Student: An arginine sits among hydrophobic side chains at this helical site. The target is a Fido domain-containing protein from the Microgenomates group, possibly just one domain of it, and the design is a 78-residue minibinder.

Target sequence: MKYLTVDEVVAMHSGVIKQFGGLPGIHSFDLLYSAIERPKATFGGDDLYETIFDKAAALIHSLILNHPFVDGNKRTAFVSLARFLYINKVKFMANQREIVSYFLNIEQKKPTIRLIASWINKHCQ

Starting binder: MKITIEEAFEEFKEFVKENPEYAGELSEEKLDKAGEFYVELFKKEIEEEGMTKEEAREQIPVFLSNFLVLYFLKEKLK

In silico complex, binder last:
Amino acid sequence: MKYLTVDEVVAMHSGVIKQFGGLPGIHSFDLLYSAIERPKATFGGDDLYETIFDKAAALIHSLILNHPFVDGNKRTAFVSLARFLYINKVKFMANQREIVSYFLNIEQKKPTIRLIASWINKHCQ
Amino acid sequence: MKITIEEAFEEFKEFVKENPEYAGELSEEKLDKAGEFYVELFKKEIEEEGMTKEEAREQIPVFLSNFLVLYFLKEKLK
């Protein structure tokens, strides 16, 4: 299992802000670090998030809802999801409309990590 | 076999030139910036993991699809 580093996510966020605009900056480094480490979390020596889909869901749940960046948290979460799946050889096949709709839904409805993982799984090969 | 950052950027530009429908309504300036983002996103694969020209080119349409998602997410926040 390959994981994203803080430096990689910061670089992706910087690229998102540079490309599409928005306010730069990290609101809370602790929240950022926590979000990026969450997929690795264990309890009693066992992974808290077992599957790649559980891990991806934990990552984007934290990035979208805990707002570690000043701006661009949803967009950074999407790029991070795409990168995380790619480096682990998982093909993500949702269309653009479905992705946009679901990411807006995450912020508004605050679904559980389990529900997010199910959605990611449904759209992967 | 191994591609450089500069070669990956040129592959991006050639792909867009050959496949203008993937560019959508993006200006030439925004496409150049998108190319910069593309190479930065894959920098590790290009510089450290031996990404081939073919592998880099395969990711361009995927990247452009994702690029449009990022565009729409920004627009929908307003």

How do they meet?

Tutor: All structures and binding outcomes here are computed, not measured. The binder's second helix lies against target M12, G15, Y86 and that arginine, R83. Its third helix and tail cover target F20, R75, F78, Q96 and V100. Each variant makes one substitution in the binder and is compared with the baseline, the best design so far.

Student: Does E36I confer improved recognition of the target?

Tutor: No, predicted recognition is about the same. E36, on the second helix, only grazes target K18, and isoleucine finds no stable partner. There seems to be little to lose here in this design, and the baseline stays.

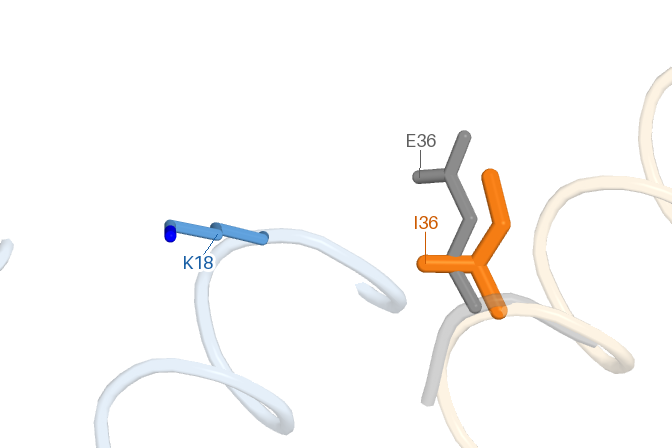
E36I beside target K18, with the old side chain gray, the new one orange and target residues blue. The close-ups each come from a single predicted structure, whose polar contacts are dashed; a bond that most other predictions lack is treated as absent in the text.

Student: Does the F37Q variant retain less affinity than the baseline?

Tutor: Yes, it is predicted to retain far less. F37, also on the second helix, rests against target G15, and with glutamine the complex cannot be modelled reliably. Glycine has no side chain, so it probably leaves a hollow that suits a flat ring better than a flexible amide.

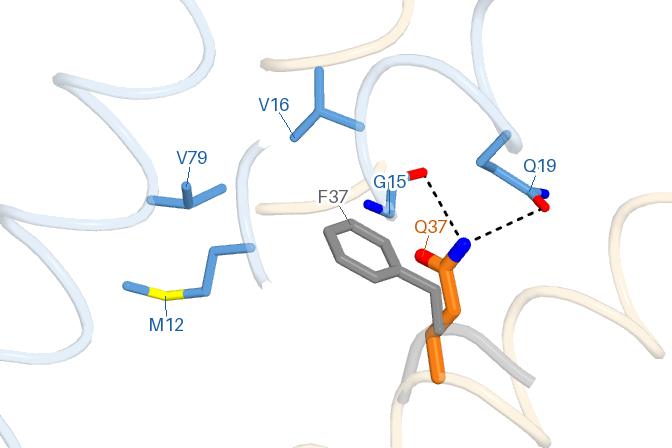
F37Q with target M12, G15, V16, Q19 and V79.

Student: Is K44L a tighter or a looser binder?

Tutor: Much looser, by prediction. K44, further along that helix, brushes target E8, while leucine brushes target R83. Binder L41 stops packing against R83, and binder S65 loses a backbone hydrogen bond with target Q96. Such faint contacts at position 44 hardly explain so large a drop.

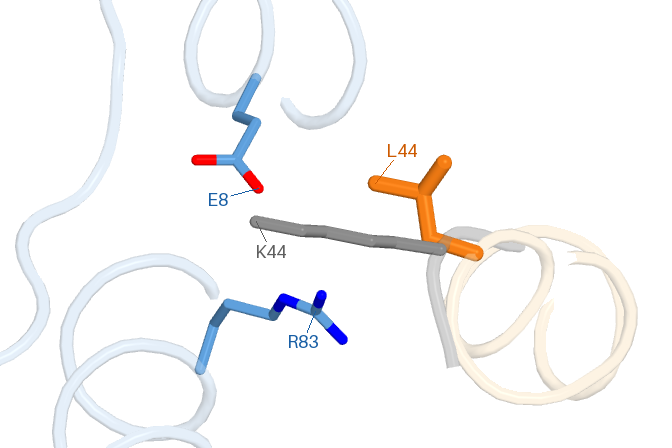
K44L with target E8 and R83.

Student: How does K74I change binding?

Tutor: It erodes predicted binding. Binder K74, in the tail, lies against target F20 and R75, close to the arginine's like charge. Isoleucine keeps that packing and removes the apparent repulsion, but binder L41 and L68 lose packing against target R83 and Q96. Those losses may outweigh the relief.

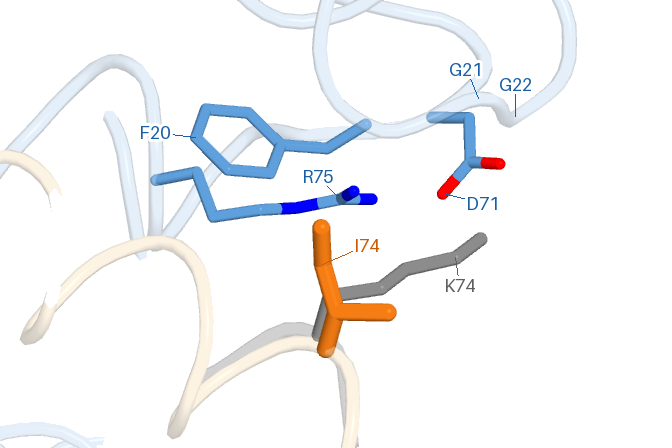
K74I with target F20, G21, G22, D71 and R75.

Student: Verdict on E45R?

Tutor: Strongly detrimental in the prediction. E45, on the second helix, forms a salt bridge with target R83 and leans on target Y86. The variant has no dependable binding geometry, plausibly because one positive charge now faces another.

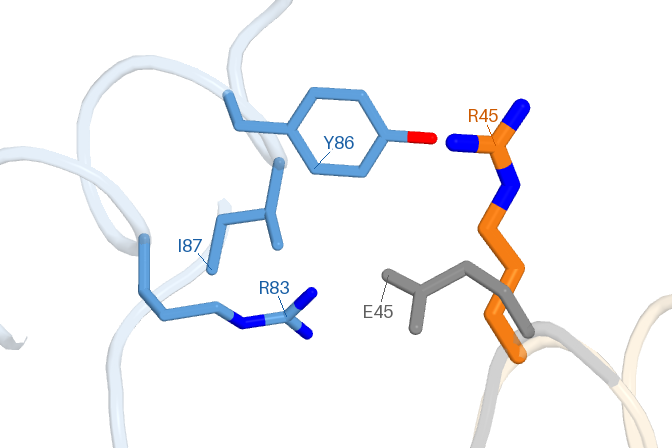
E45R overlaid on the earlier design's pose, with target R83, Y86 and I87.

Student: Predict the outcome of E45M on complex formation.

Tutor: It is predicted to be strongly disfavored, again with no trustworthy placement of the binder. Methionine is uncharged, so repulsion cannot be the whole story at this position. Losing the acid that pairs with target R83 would explain both results.

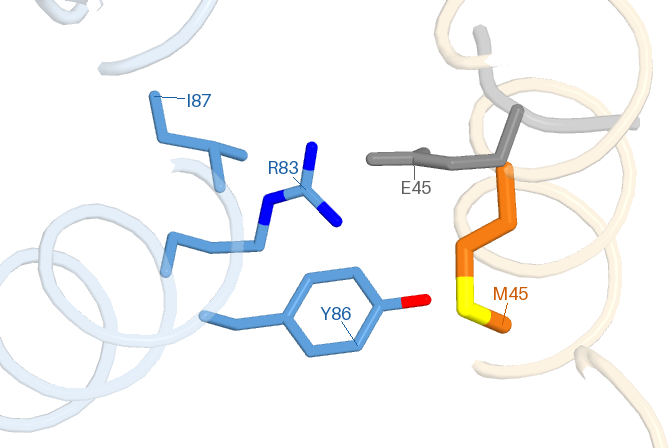
E45M overlaid on the earlier design's pose, with target R83, Y86 and I87.

Student: Does L73N improve recognition?

Tutor: Yes, predicted recognition improves, and this becomes the baseline. L73, where the third helix gives way to the tail, packs against target R75 and V100; asparagine sits against target Q96 and V100. Binder L77 gains backbone hydrogen bonds with R75 and reaches V100, although binder L41 loses its packing on target R83, and binder S65 and L68 lose touch with Q96. Asparagine often suits helix ends and may let the tail settle closer.

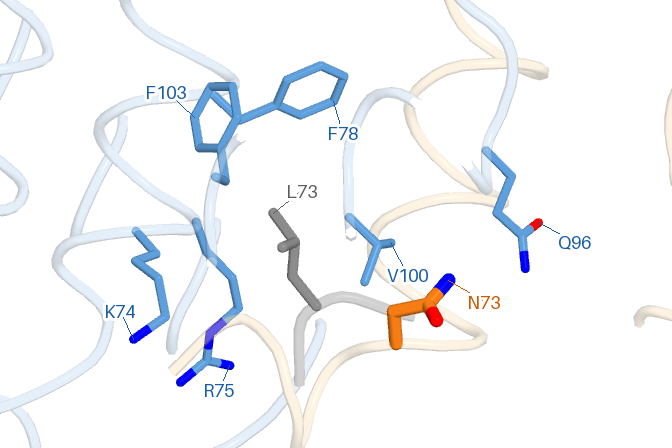
L73N with target K74, R75, F78, Q96, V100 and F103.

Student: Does L70F retain less affinity than this baseline?

Tutor: Yes, far less is expected. L70, on the third helix, nestles among target F20, R75 and F78. Phenylalanine reaches target V79 too, but binder V69, N73 and K74 lose their respective contacts with target F78, Q96 and F20. The larger ring seems to pry its neighbors away.

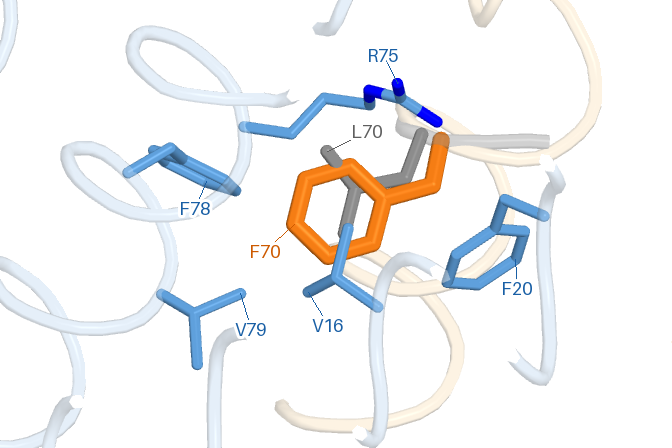
L70F with target V16, F20, R75, F78 and V79.

Student: Is K33L tighter or looser?

Tutor: Tighter, as modelled, so it joins L73N in the baseline. Either residue at this second-helix position makes a backbone hydrogen bond with target Q19. What changes is that nearby binder E36 now forms a salt bridge with target K18. Perhaps removing the binder's lysine frees that glutamate to pair across the interface.

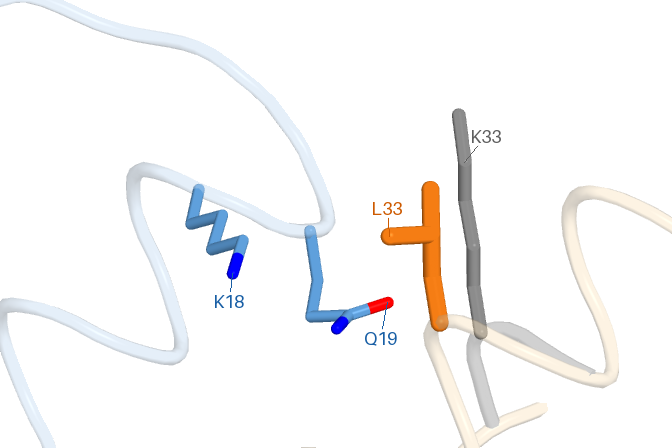
K33L with target K18 and Q19.

Student: What does Q59K do to binding?

Tutor: It sharply erodes computed binding. Q59, on the third helix, packs against target Y86. Lysine keeps that contact and adds a hydrogen bond, but binder E49 loses a salt bridge with target K2. Extra positive charge may be unwelcome near that lysine, though the contacts leave the cause uncertain.

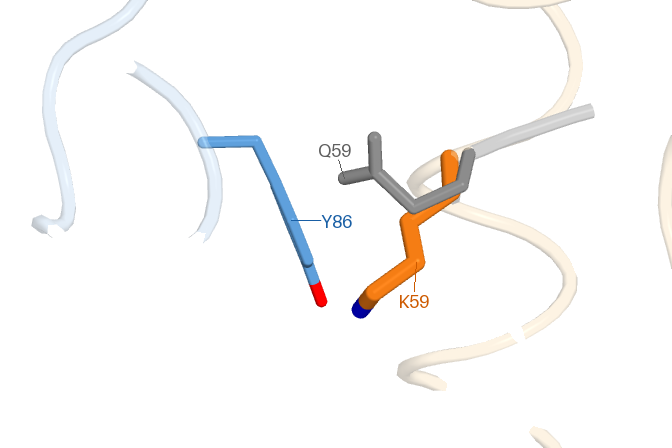
Q59K with target Y86.

Student: Verdict on S65H?

Tutor: Predicted to be beneficial, and it is carried forward. In the baseline, S65 on the third helix has no lasting target contact. Histidine packs against target M93 and hydrogen-bonds to the backbone of target A94. Binder V62 also meets M93, while binder V69 leaves target F78. A larger, polar ring apparently bridges the gap to this target loop.

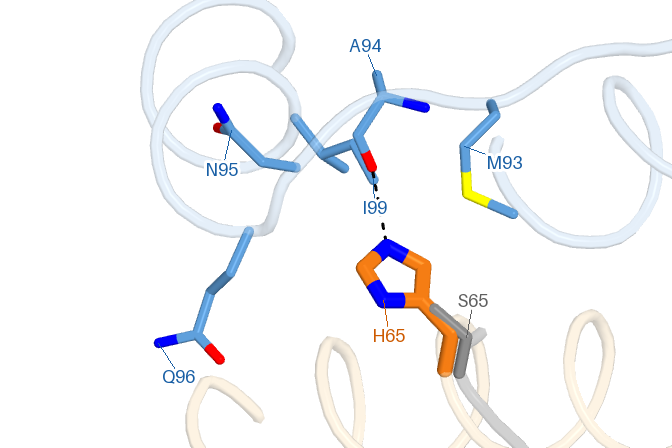
S65H with target M93, A94, N95, Q96 and I99.

Student: What do you predict for complex formation with V69I?

Tutor: It should be essentially unaffected, so valine stays. Both branched side chains pack from the third helix against target Q96 and I99. Binder N73 gains a hydrogen bond to Q96, but the extra methyl group brings no clear advantage.

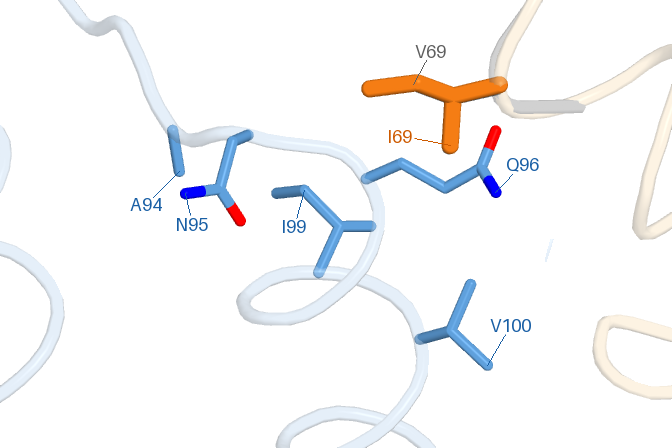
V69I with target A94, N95, Q96, I99 and V100.

Student: Does F37H improve recognition?

Tutor: No, predicted recognition worsens. Histidine covers target G15 and Q19, as phenylalanine now does, so the list of partners cannot explain it. Taken with the larger drop for glutamine, it suggests that a ring helps here and a nonpolar ring helps more.

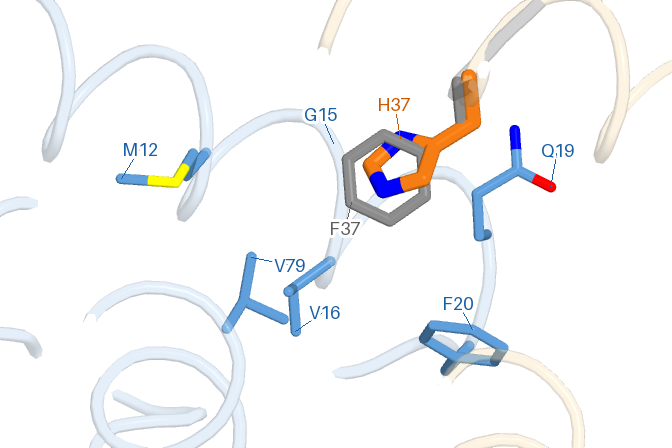
F37H with target M12, G15, V16, Q19, F20 and V79.

Student: Does K44Y retain less affinity than the baseline?

Tutor: Yes, it retains less in the prediction. K44 now skims target E8 and R83, and tyrosine only R83. Both leucine and tyrosine give up the positive charge near E8, so a loose electrostatic attraction may matter, although no steady salt bridge supports that idea.

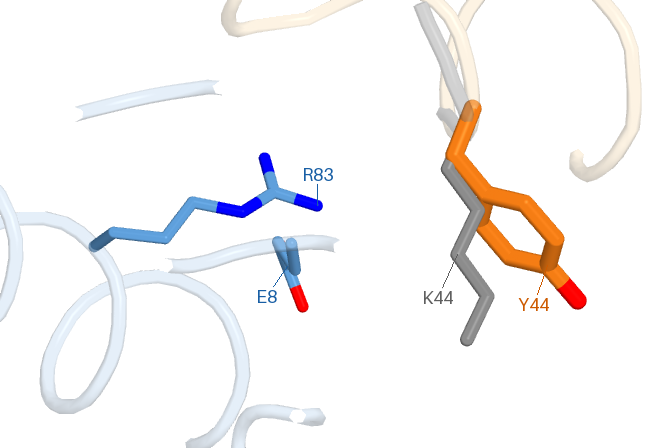
K44Y with target E8 and R83.

Student: Is E45D tighter or looser?

Tutor: Neither; predicted affinity roughly matches the baseline, which keeps glutamate. The shorter aspartate gives up packing on target Y86 but preserves the salt bridge with target R83. Set beside arginine and methionine, it points to negative charge as the requirement, with length negotiable.

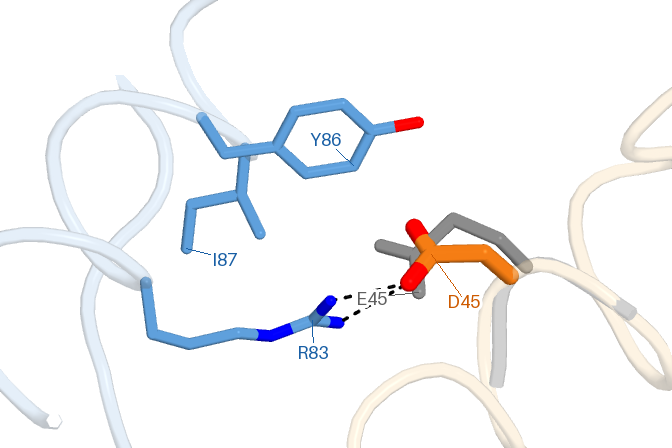
E45D with target R83, Y86 and I87.

Student: How does L33N change binding?

Tutor: It leaves predicted binding about as is, and leucine remains. The backbone hydrogen bond with target Q19 persists. Since a polar side chain serves as well, the earlier gain probably owes more to removing lysine than to leucine's hydrophobicity.

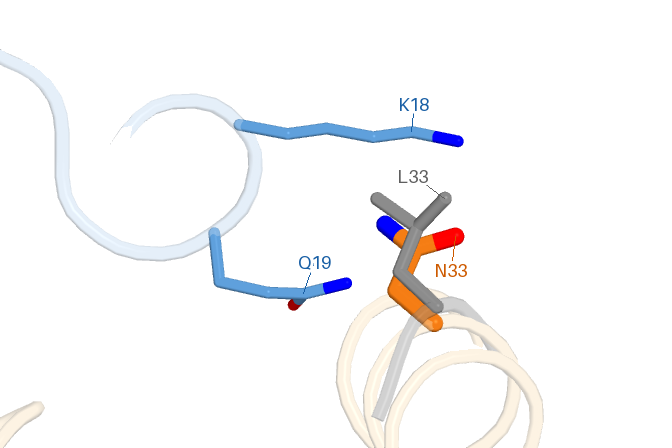
L33N with target K18 and Q19.

Student: Verdict on L41D?

Tutor: Highly detrimental, as computed. L41, on the second helix, packs against target M12 and has a backbone hydrogen bond with target R83. Aspartate keeps the bond but loses M12. Binder V69 regains target F78, yet binder K30 and L33 let go of target Q19, and binder E49 of target K2. A charge is probably costly on this greasy patch, even with an arginine nearby.

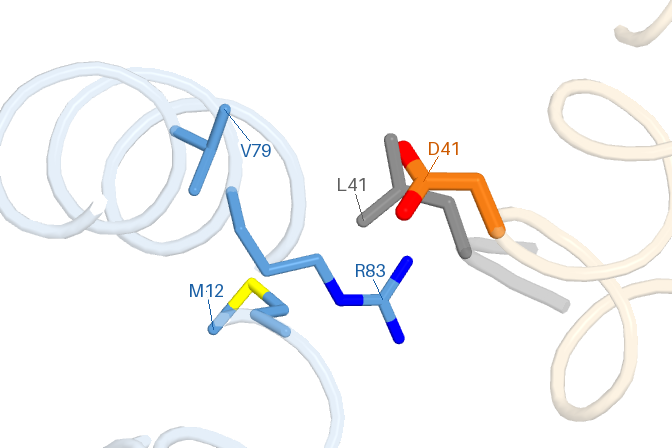
L41D with target M12, V79 and R83.

Student: And the outcome of L41W on complex formation?

Tutor: It is predicted to be disfavored, though less so than with aspartate. Tryptophan keeps leucine's contacts and adds packing on target V79, A82 and R83. Binder V69 and N73 also gain contacts, but the salt bridge from binder E49 to target K2 disappears. The bulk may shift the helix, so touching more need not mean fitting better.

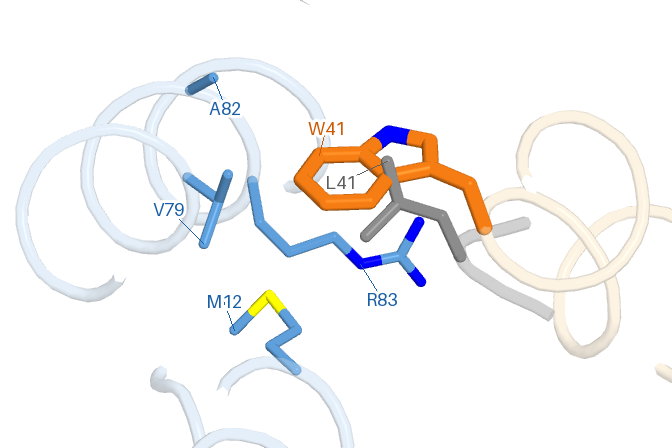
L41W with target M12, V79, A82 and R83.

Student: Does L77Q improve recognition?

Tutor: No, predicted recognition is far worse. L77, in the tail, packs against target V100 and makes backbone hydrogen bonds with target R75. Glutamine holds neither. Binder H65 and L70 pick up contacts, but binder N73, K74 and K78 lose theirs with target Q96, F20 and K74, respectively. Leucine's nonpolar side chain likely pins the tail where its backbone can bond.

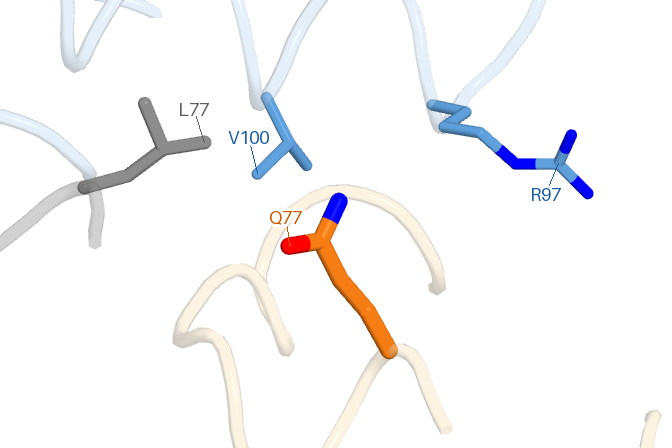
L77Q with target R97 and V100, the old binder overlaid on the new pose.

Student: Which design comes out best overall?

Tutor: The one carrying K33L+S65H+L73N. Its modelled interface is confident, and its predicted binding is far better than that of the starting design.

Final binder: MKITIEEAFEEFKEFVKENPEYAGELSEEKLDLAGEFYVELFKKEIEEEGMTKEEAREQIPVFLHNFLVLYFNKEKLK

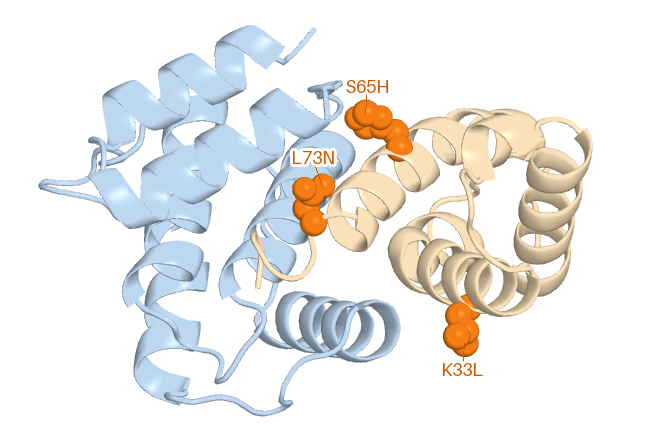
The final complex, with the target pale blue, the binder pale orange and side chains that differ from the start as orange spheres.

Student: So what does this target want from a binder?

Tutor: On the second helix, the predictions favor an acid at 45, glutamate or aspartate, facing target R83. They also favor phenylalanine at 37 over target G15, leucine at 41 against target M12, and an uncharged residue at 33, where the backbone bond with target Q19 survives each change.

On the third helix, they favor histidine at 65 reaching target M93 and A94, valine or isoleucine at 69 against target Q96 and I99, and leucine at 70 among target F20, R75 and F78. The tail does best with asparagine at 73 and leucine at 77, both by target V100.

They argue against losing the negative charge at 45, putting polar residues at 37, 41 or 77, and crowding 41 or 70 with aromatic rings. For less clear reasons, they also discourage lysine at 59 and trading the binder's lysines at 44 and 74 for hydrophobic side chains.